# Designing a minibinder against RNA 2',3'-cyclic phosphodiesterase

The target is the RNA 2',3'-cyclic phosphodiesterase from Coriobacteriaceae.

Target sequence: MRAFVALELPGDVVEDLVVLARQLQGYVRGRFMRRETYHVTLAFLGEVDESAARRAMDALDAACAGCDAPLLVAEGLGTFGRPHDATLWLGLREVPELMDIAAAVRHALDKAGVVFDRKAFRPHITLARRARLPREPLEGLVFPRQSVATCVTLFKSTLTPDGAIYKPLHRVQLAR

Starting binder: MKIKVEFYKKGDTYWMYMFIIDDDDGEAEEVAFVQAPSLEKVLAMALRALEQMEEQYEEEEEV

Folding the sequences together gives this model.
Amino acid sequence: MRAFVALELPGDVVEDLVVLARQLQGYVRGRFMRRETYHVTLAFLGEVDESAARRAMDALDAACAGCDAPLLVAEGLGTFGRPHDATLWLGLREVPELMDIAAAVRHALDKAGVVFDRKAFRPHITLARRARLPREPLEGLVFPRQSVATCVTLFKSTLTPDGAIYKPLHRVQLAR
Amino acid sequence: MKIKVEFYKKGDTYWMYMFIIDDDDGEAEEVAFVQAPSLEKVLAMALRALEQMEEQYEEEEEV
């Protein structure tokens, strides 16, 4: 199964992202993510078996026990990739609690022998894929309010013709 | 490898384009765009874009 670990977003941030995404659709062509898919990826596991998934669940319980729920602060927009085939993302400030929980999760996955993508953690929320932006600044955008993340979740990802479906396998609530 | 960055400001809007310049023919290929409401945020995100360019970060599209 394909799996990843992510922070789930509070409802007020999701509502603000829906508004932002709607504004962006007036400027940007692309495949905009559905509201139920918004998240902050902490670790991408790729293809895992049931044994690795169970070890990941235990790793999340251990990692999150000592972590405070992180503040999510929007920093701006960006793209990565070619101008007509780019990923459009909302950047998040690298606040200490956010970087700490990502490091704790990745360390616990290492201790559990769960393989994950080793690329540096760069906190962001994907808004659209295959995006095409104008060669000009995007005006009038309202960025989401800052708010505290709600939980760390292991997701199973299934690709369908209509996009990816994320199913929660294990959810750990974060203490304030 | 050469990297070109273009910074712009108009009012309270700051944005940046980042290009890779081919050493052989000098052609510029845009690889990143950043927009934020302050210079500090644009610069922070520009650093992130440089780090991402070196690692070719891929997420969720394959998930």
């Amino acid at each position: 199964m394909r799996a990843f670990v992510a922070l789930e977003l509070p409802g007020d941030v999701v509502e603000d992202l829906v508004v932002l995404a709607r504004q962006l659709q007036g400027y940007v062509r692309g495949r905009f993510m559905r509201r139920e898919t918004y998240h902050v990826t902490l670790a991408f596991l790729g293809e895992v078996d049931e044994s690795a998934a169970r070890r990941a669940m235990d790793a999340l319980d251990a990692a999150c026990a000592g972590c405070d729920a992180p503040l999510l602060v929007a920093e701006g927009l960006g793209t990565f990739g070619r101008p007509h085939d780019a990923t459009l993302w909302l950047g998040l400030r690298e606040v200490p609690e956010l970087m700490d929980i990502a490091a704790a999760v990745r360390h616990a996955l290492d201790k559990a022998g769960v393989v994950f993508d080793r690329k540096a953690f760069r906190p962001h929320i994907t808004l659209a894929r295959r995006a095409r932006l104008p060669r000009e600044p995007l005006e009038g955008l309202v960025f989401p309010r800052q708010s505290v993340a709600t939980c760390v979740t292991l997701f199973k990802s299934t690709l369908t013709p209509d996009g990816a479906i994320y199913k929660p396998l294990h959810r750990v609530q974060l203490a304030r | 490898m050469k990297i070109k960055v273009e910074f712009y400001k108009k009012g309270d809007t700051y944005w940046m384009y980042m290009f890779i310049i081919d050493d052989d023919d000098g052609e510029a290929e845009e690889v990143a765009f950043v927009q934020a409401p302050s210079l500090e945020k644009v610069l922070a995100m520009a650093l992130r874009a440089l780090e991402q360019m070196e690692e070719q970060y891929e997420e969720e599209e394959e998930v």

All structures and binding effects described here, however plausible, are computed predictions and not measurements.

## The helix and the sheet

The first trial makes Q52E in the binder's helix and is predicted to be neutral. Glutamine and glutamate both rest against target F80, and the glutamate adds a salt bridge to target K119. Meanwhile, binder R48 loses its hydrogen bond to the backbone of target P123, which may offset the gain. The starting design remains the parent, the best design so far and the basis of the next trial.

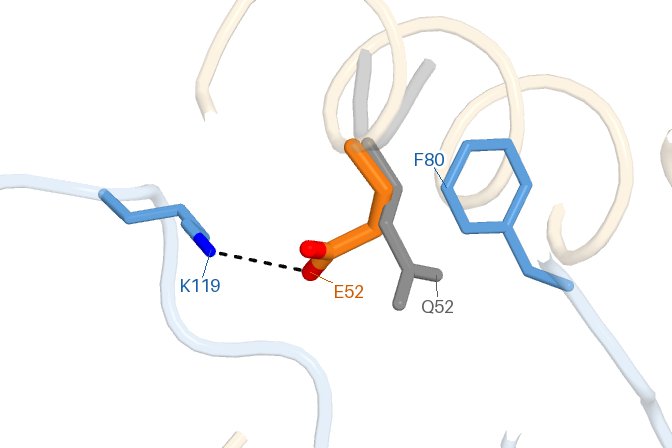
Q52E beside target F80 and K119, with the old binder laid onto the new pose, the old side chain in gray, the new one in orange and target residues in blue. Here and below, any dashes link polar atoms that lie close in one sampled model; the text goes by what most predictions agree on, which may be fewer bonds.

F19W, in the binder's second strand, is predicted to improve binding. The phenylalanine only grazes target R135 and the tryptophan has no lasting target contact, so the benefit is probably indirect. The larger ring may reposition its neighbors: binder Y17 moves its hydrogen bond from the backbone of target E136 to that of R135, and binder F33 shifts from target L133 to P134. This design becomes the parent.

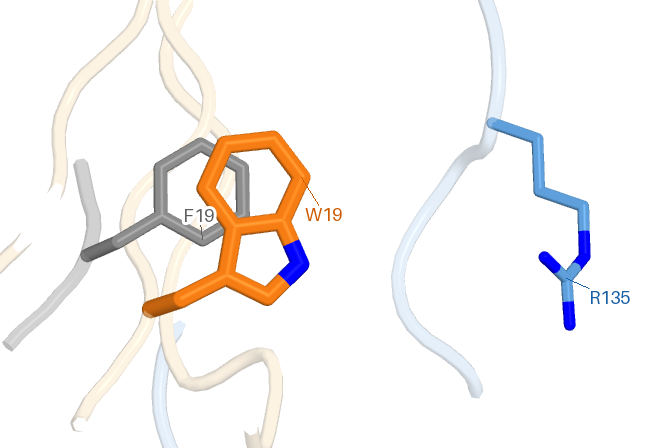
F19W, shown with target R135.

W15F, on the same strand, is computed to make little difference. The smaller ring lies against target P137 as the tryptophan does, a common pairing of an aromatic side chain with proline. In this parent either ring seems sufficient, and W15 stays.

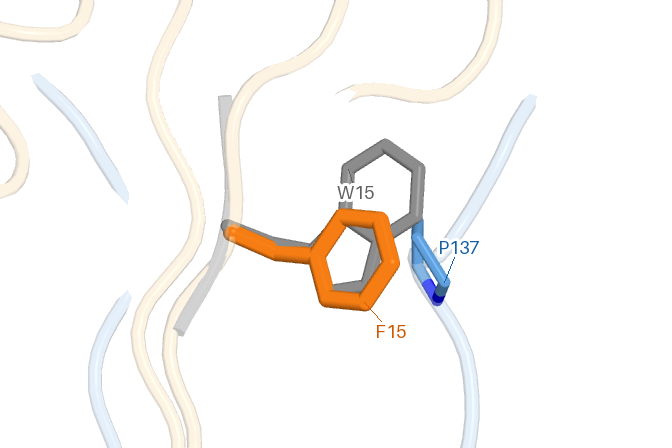
W15F beside target P137.

In the third strand, E29L is predicted to be neutral and is not adopted. Glutamate and leucine both touch target P83, which suggests that this contact needs only some nonpolar surface and is indifferent to the charge.

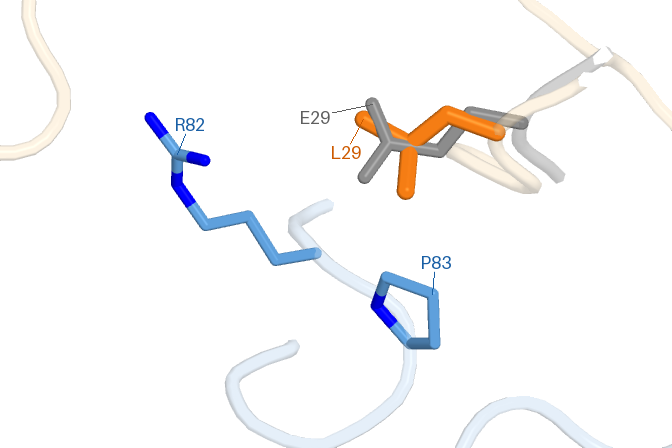
E29L with target R82 and P83.

## Along the helix and into the tail

The helix substitution E51N is computed to be unfavorable. E51 forms a salt bridge with target R122, whereas the shorter, uncharged asparagine merely touches that arginine. Binder R48 also loses a hydrogen bond to target H124. The missing charge pair is the simplest explanation, and the parent keeps its glutamate.

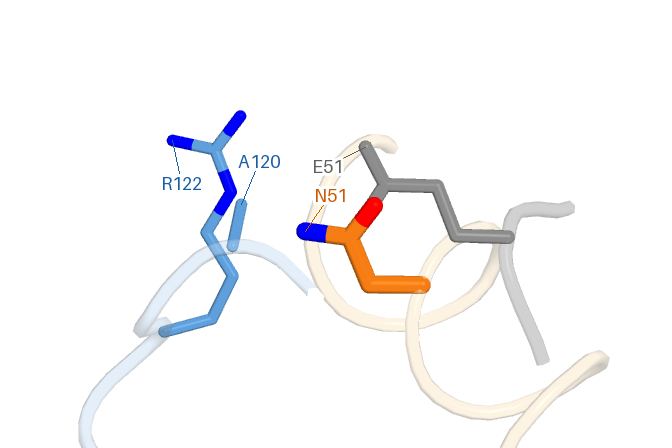
E51N with target A120 and R122.

With M45Q, the design is expected to be a weaker binder. The methionine lies across target G76, L77 and W89, and glutamine trades that packing for a hydrogen bond to W89. A glycine leaves the face of a strand open for a nonpolar side chain to cover, and an amide is probably a poor replacement there even when it finds a partner.

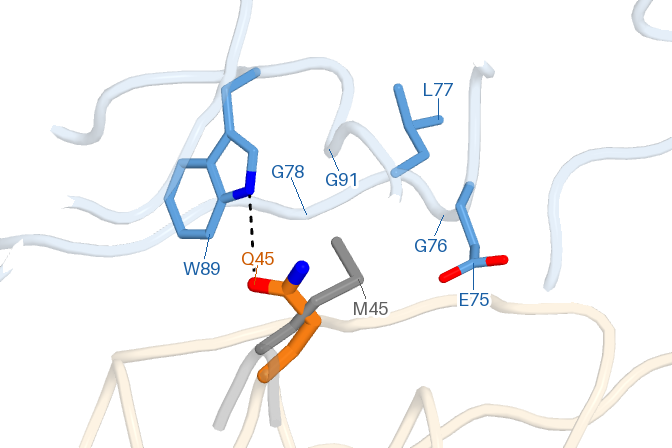
M45Q with target G76, L77, W89 and nearby residues.

E55Y leaves the design about as likely to bind, by the model. The tyrosine keeps the contact with target K119 and removes a negative charge close to target D117. Relieving that repulsion brings no clear gain, so it may cost little in the first place, and E55 is retained.

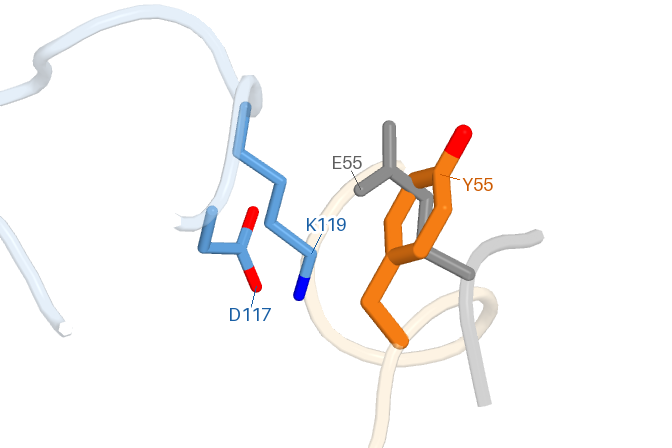
E55Y with target D117 and K119.

Y57E, in the tail that follows the helix, is predicted to be neutral. Neither residue holds a steady contact with the target in this parent, which is consistent with so large a chemical change going unnoticed. The tyrosine stays.

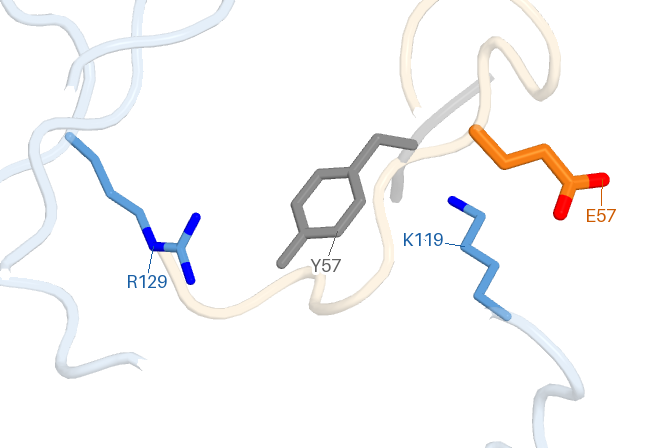
Y57E, shown with target K119 and R129.

Back on the helix, M45L is predicted to be beneficial. Leucine still covers target G76 and W89, though it no longer reaches L77. Nearby, binder R48 leaves W89 and gains salt bridges to target E75 and E94, plus a hydrogen bond to the backbone of target L92. Taken with M45Q, this suggests that the site prefers a nonpolar side chain, and that a compact one lets the arginine settle among polar partners. L45 is carried forward.

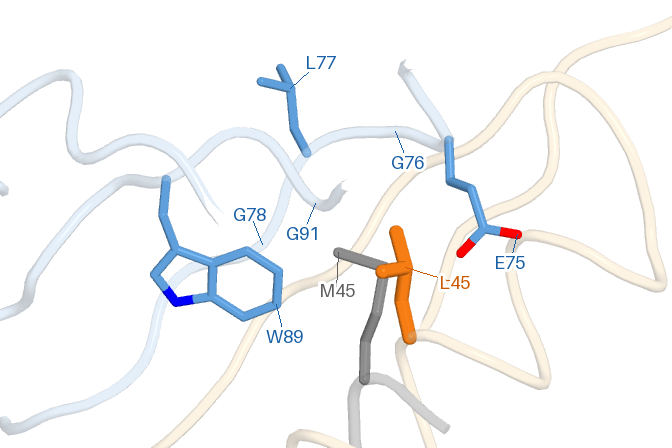
M45L with target E75, G76, L77, W89 and nearby residues.

## The paired strand and the aromatic patch

The next trial combines Q35M in the third strand with E59N in the tail, and is predicted to be strongly deleterious. Binder residue 35 still pairs its backbone with target L77. However, methionine cannot make glutamine's hydrogen bond to the backbone of target L138, and it leaves target P137 and L138 for L77 and F143. In the tail, asparagine gives up both the salt bridge to target R129 and the contact with target T87. Each substitution removes a specific polar interaction, so either or both could be responsible.

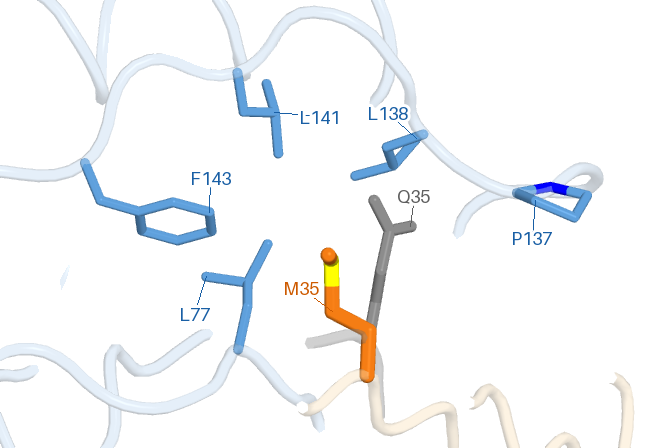
Q35M among target L77, P137, L138, L141 and F143.

Q52F and M53W, made together in the helix, are predicted to improve binding greatly. Where Q52 touches only target F80, the phenylalanine nestles among target F80, W89, R122 and H124. Aromatic rings and the flat end of an arginine are good partners for a phenyl group. Binder position 53, in contrast, loses its contact with F80 and makes no steady new one. The contacts point to F52, especially as glutamate there changes little, but the trial does not separate the two substitutions. Both enter the parent.

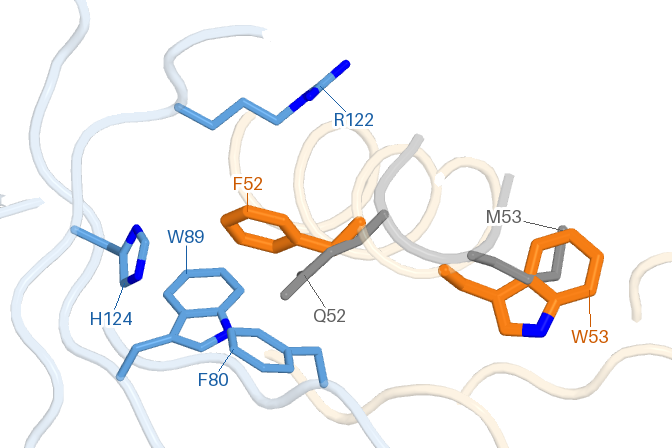
Q52F and M53W with target F80, W89, R122 and H124.

Pairing F33K in the third strand with A44Y in the helix makes the design far less likely to bind, by the model. The lysine preserves the backbone pairing with target T79 and hydrogen bonds to the backbone of target P134, but the ring's packing against target T79, L133 and L138 is gone. Binder A44 hardly reaches target E75, while tyrosine leans on E75 and E94 and hydrogen bonds to the backbone of target L92. Despite these new contacts the pair is dropped, and this trial alone cannot apportion the damage.

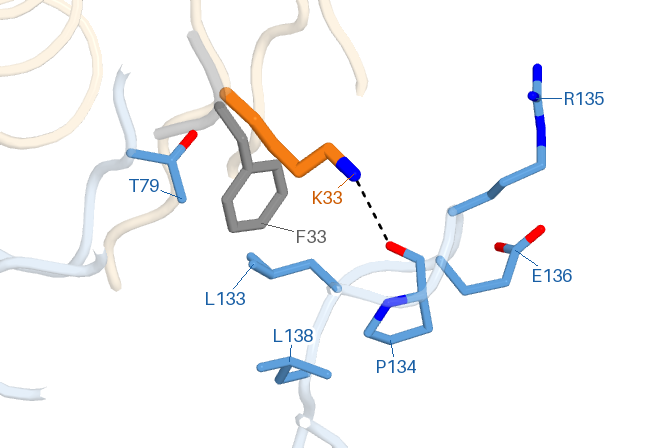
F33K with target T79, L133, P134, L138 and neighboring loop residues.

W15F, now made in the parent carrying L45, F52 and W53, is computed to be highly unfavorable. Phenylalanine again touches target P137, and the only contact lost is between binder F33 and target L138. That hardly explains so large an effect. Still, the two W15F trials show that a substitution tolerated in one parent can be costly in another.

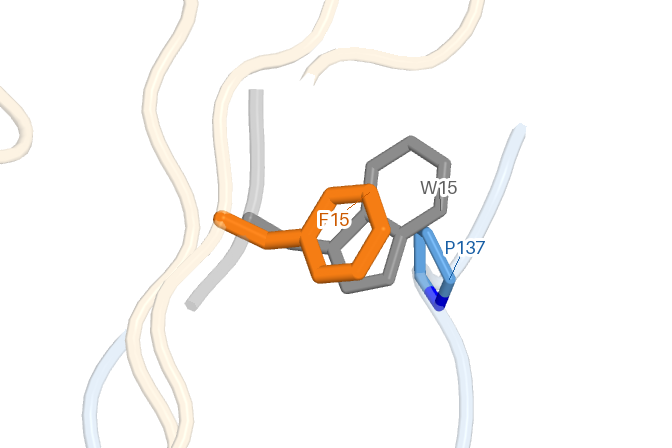
W15F next to target P137.

F33K on its own is predicted to impair binding severely. The lysine keeps the backbone bonds to target T79, touches L133 and hydrogen bonds to the backbone of P134, but loses the packing against T79 and L138. Binder Y17 also lets go of the backbone of target E136. A flexible, charged chain probably cannot fill this largely nonpolar site as a ring does. F33K is thus enough for a large loss without A44Y, whose own effect remains unknown.

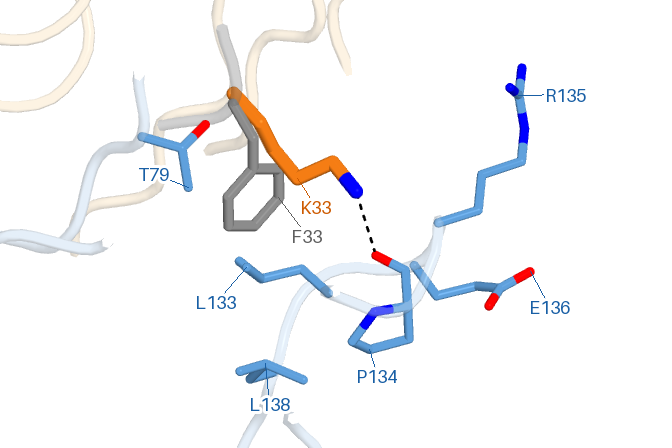
F33K with target T79, L133 through E136, and L138.

## Around the central patch and along the tail

With A49G in the helix and V63N at the C-terminus, the design is expected to be a much weaker binder. Alanine and glycine both only brush the target near W89, but glycine tends to destabilize a helix. At the terminus, valine's contact with target R2 gives way to hydrogen bonds with target S157 and Y166, the latter from the binder's backbone. A loosened helix, a displaced tail or both might account for the result.

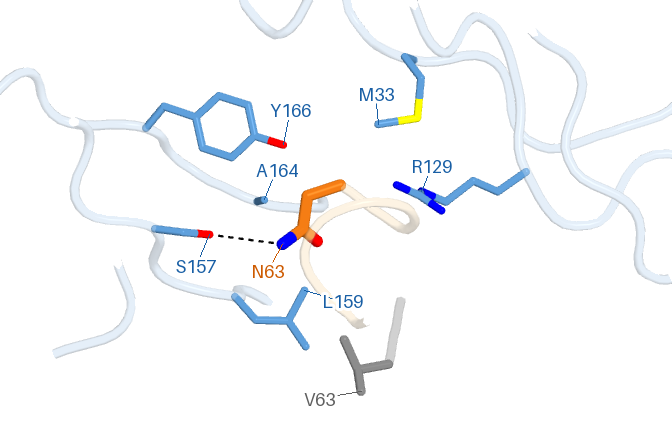
V63N with target S157, Y166 and nearby residues, the old binder laid onto the new pose.

W15F together with R48I is predicted to be strongly deleterious. Binder F15 still meets target P137. Isoleucine sits against target W89 and R122, but cannot reproduce the arginine's salt bridges to target E75 and E94 or its hydrogen bonds to the backbones of L92 and P123. These losses look costly, yet W15F alone already does great harm in this parent, so the cost of R48I is unresolved.

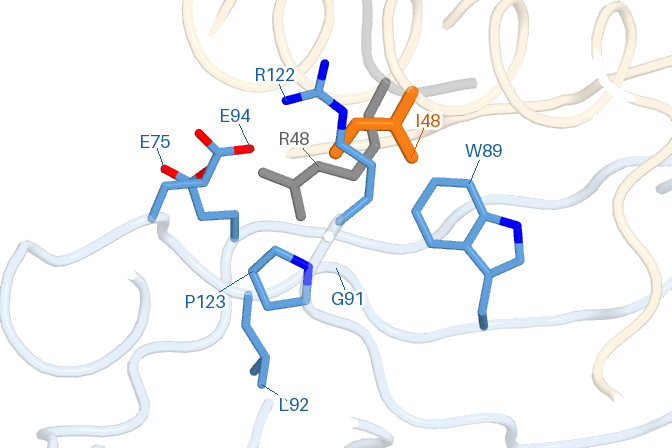
R48I with target E75, W89, G91, L92, E94, R122 and P123.

A32V, in the third strand, is computed to be unfavorable. Either side chain makes only glancing contact with target T79. Elsewhere, binder A49 gains a contact with target W89, and binder E61 no longer lies against target R129. These shifts offer no clear explanation, though the extra bulk may disturb the binder's own packing.

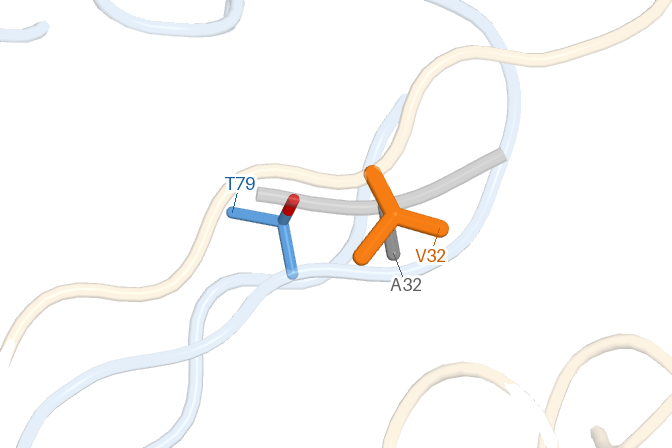
A32V beside target T79.

Combining F33T with E61Y gives a design that is much less likely to bind, by the model. Threonine suits a strand and keeps the backbone bonds to target T79, but loses the ring's contacts with T79, L133 and L138. In the tail, tyrosine abandons target A164 and the salt bridge to R129, settling on target T41 and F44. The lost packing echoes F33K, although the broken charge pair may contribute too.

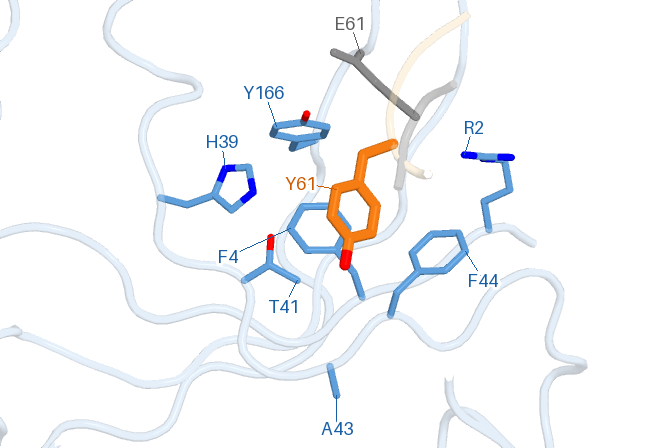
E61Y with target T41, F44 and surrounding residues.

Q56V, just past the helix, is predicted to impair binding. The glutamine only skims target K119 and the valine has no steady partner, so direct contacts say little. Binder F52 loses touch with target H124, and binder F33 with target L138. Possibly a beta-branched residue at this junction alters how the binder sits. The parent is unchanged.

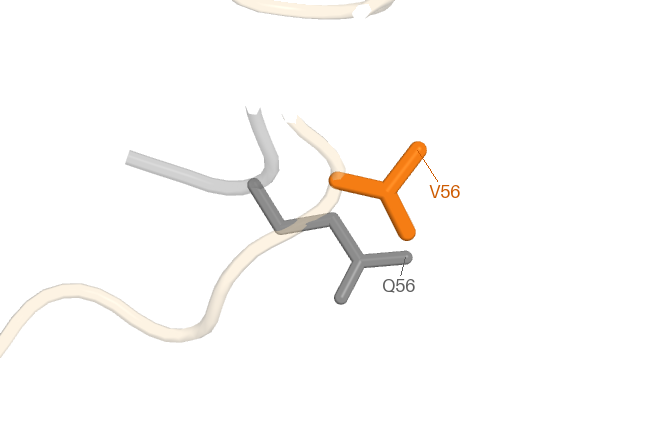
Q56V, with no target residue close enough to be drawn.

## The whole interface

The best design carries F19W, M45L, Q52F and M53W. It is expected to be a much stronger binder than the starting design, and its interface is modeled with confidence.

Final binder: MKIKVEFYKKGDTYWMYMWIIDDDDGEAEEVAFVQAPSLEKVLALALRALEFWEEQYEEEEEV

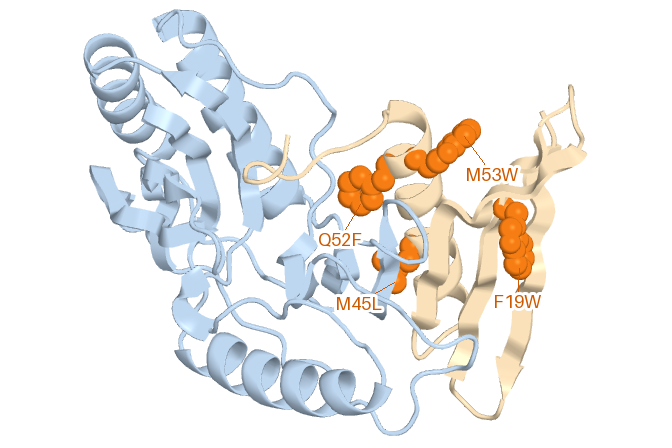
The final complex, with the target in pale blue, the binder in pale orange and the side chains that differ from the start as orange spheres.

The predictions favor a binder strand that pairs with the backbone of target L77 and T79, backed by suitable side chains. Binder position 33 does best with phenylalanine against target L133 and L138. Binder Q35 supplies a hydrogen bond to the backbone of L138, and tryptophan is preferred at position 15, against target P137, in the final background.

On the binder's helix, the predictions favor a nonpolar center with charged flanks: leucine at 45 over target G76 and W89, and phenylalanine at 52, tested only with W53, among target F80, W89 and H124. An acid at binder position 51 pairs with target R122. Binder R48 meets target E75 and E94, and binder E59 and E61 meet target R129, though none of these three is tested alone. Binder W19, A32 and Q56 are preferred to the alternatives tried despite having little direct contact.

The changes to avoid, by the model, are polar side chains at binder positions 33 and 45, loss of the charge at 51, a smaller ring at 15, and valine at 32 or 56. On this target's nonpolar patches, a new hydrogen bond is not predicted to make up for lost packing.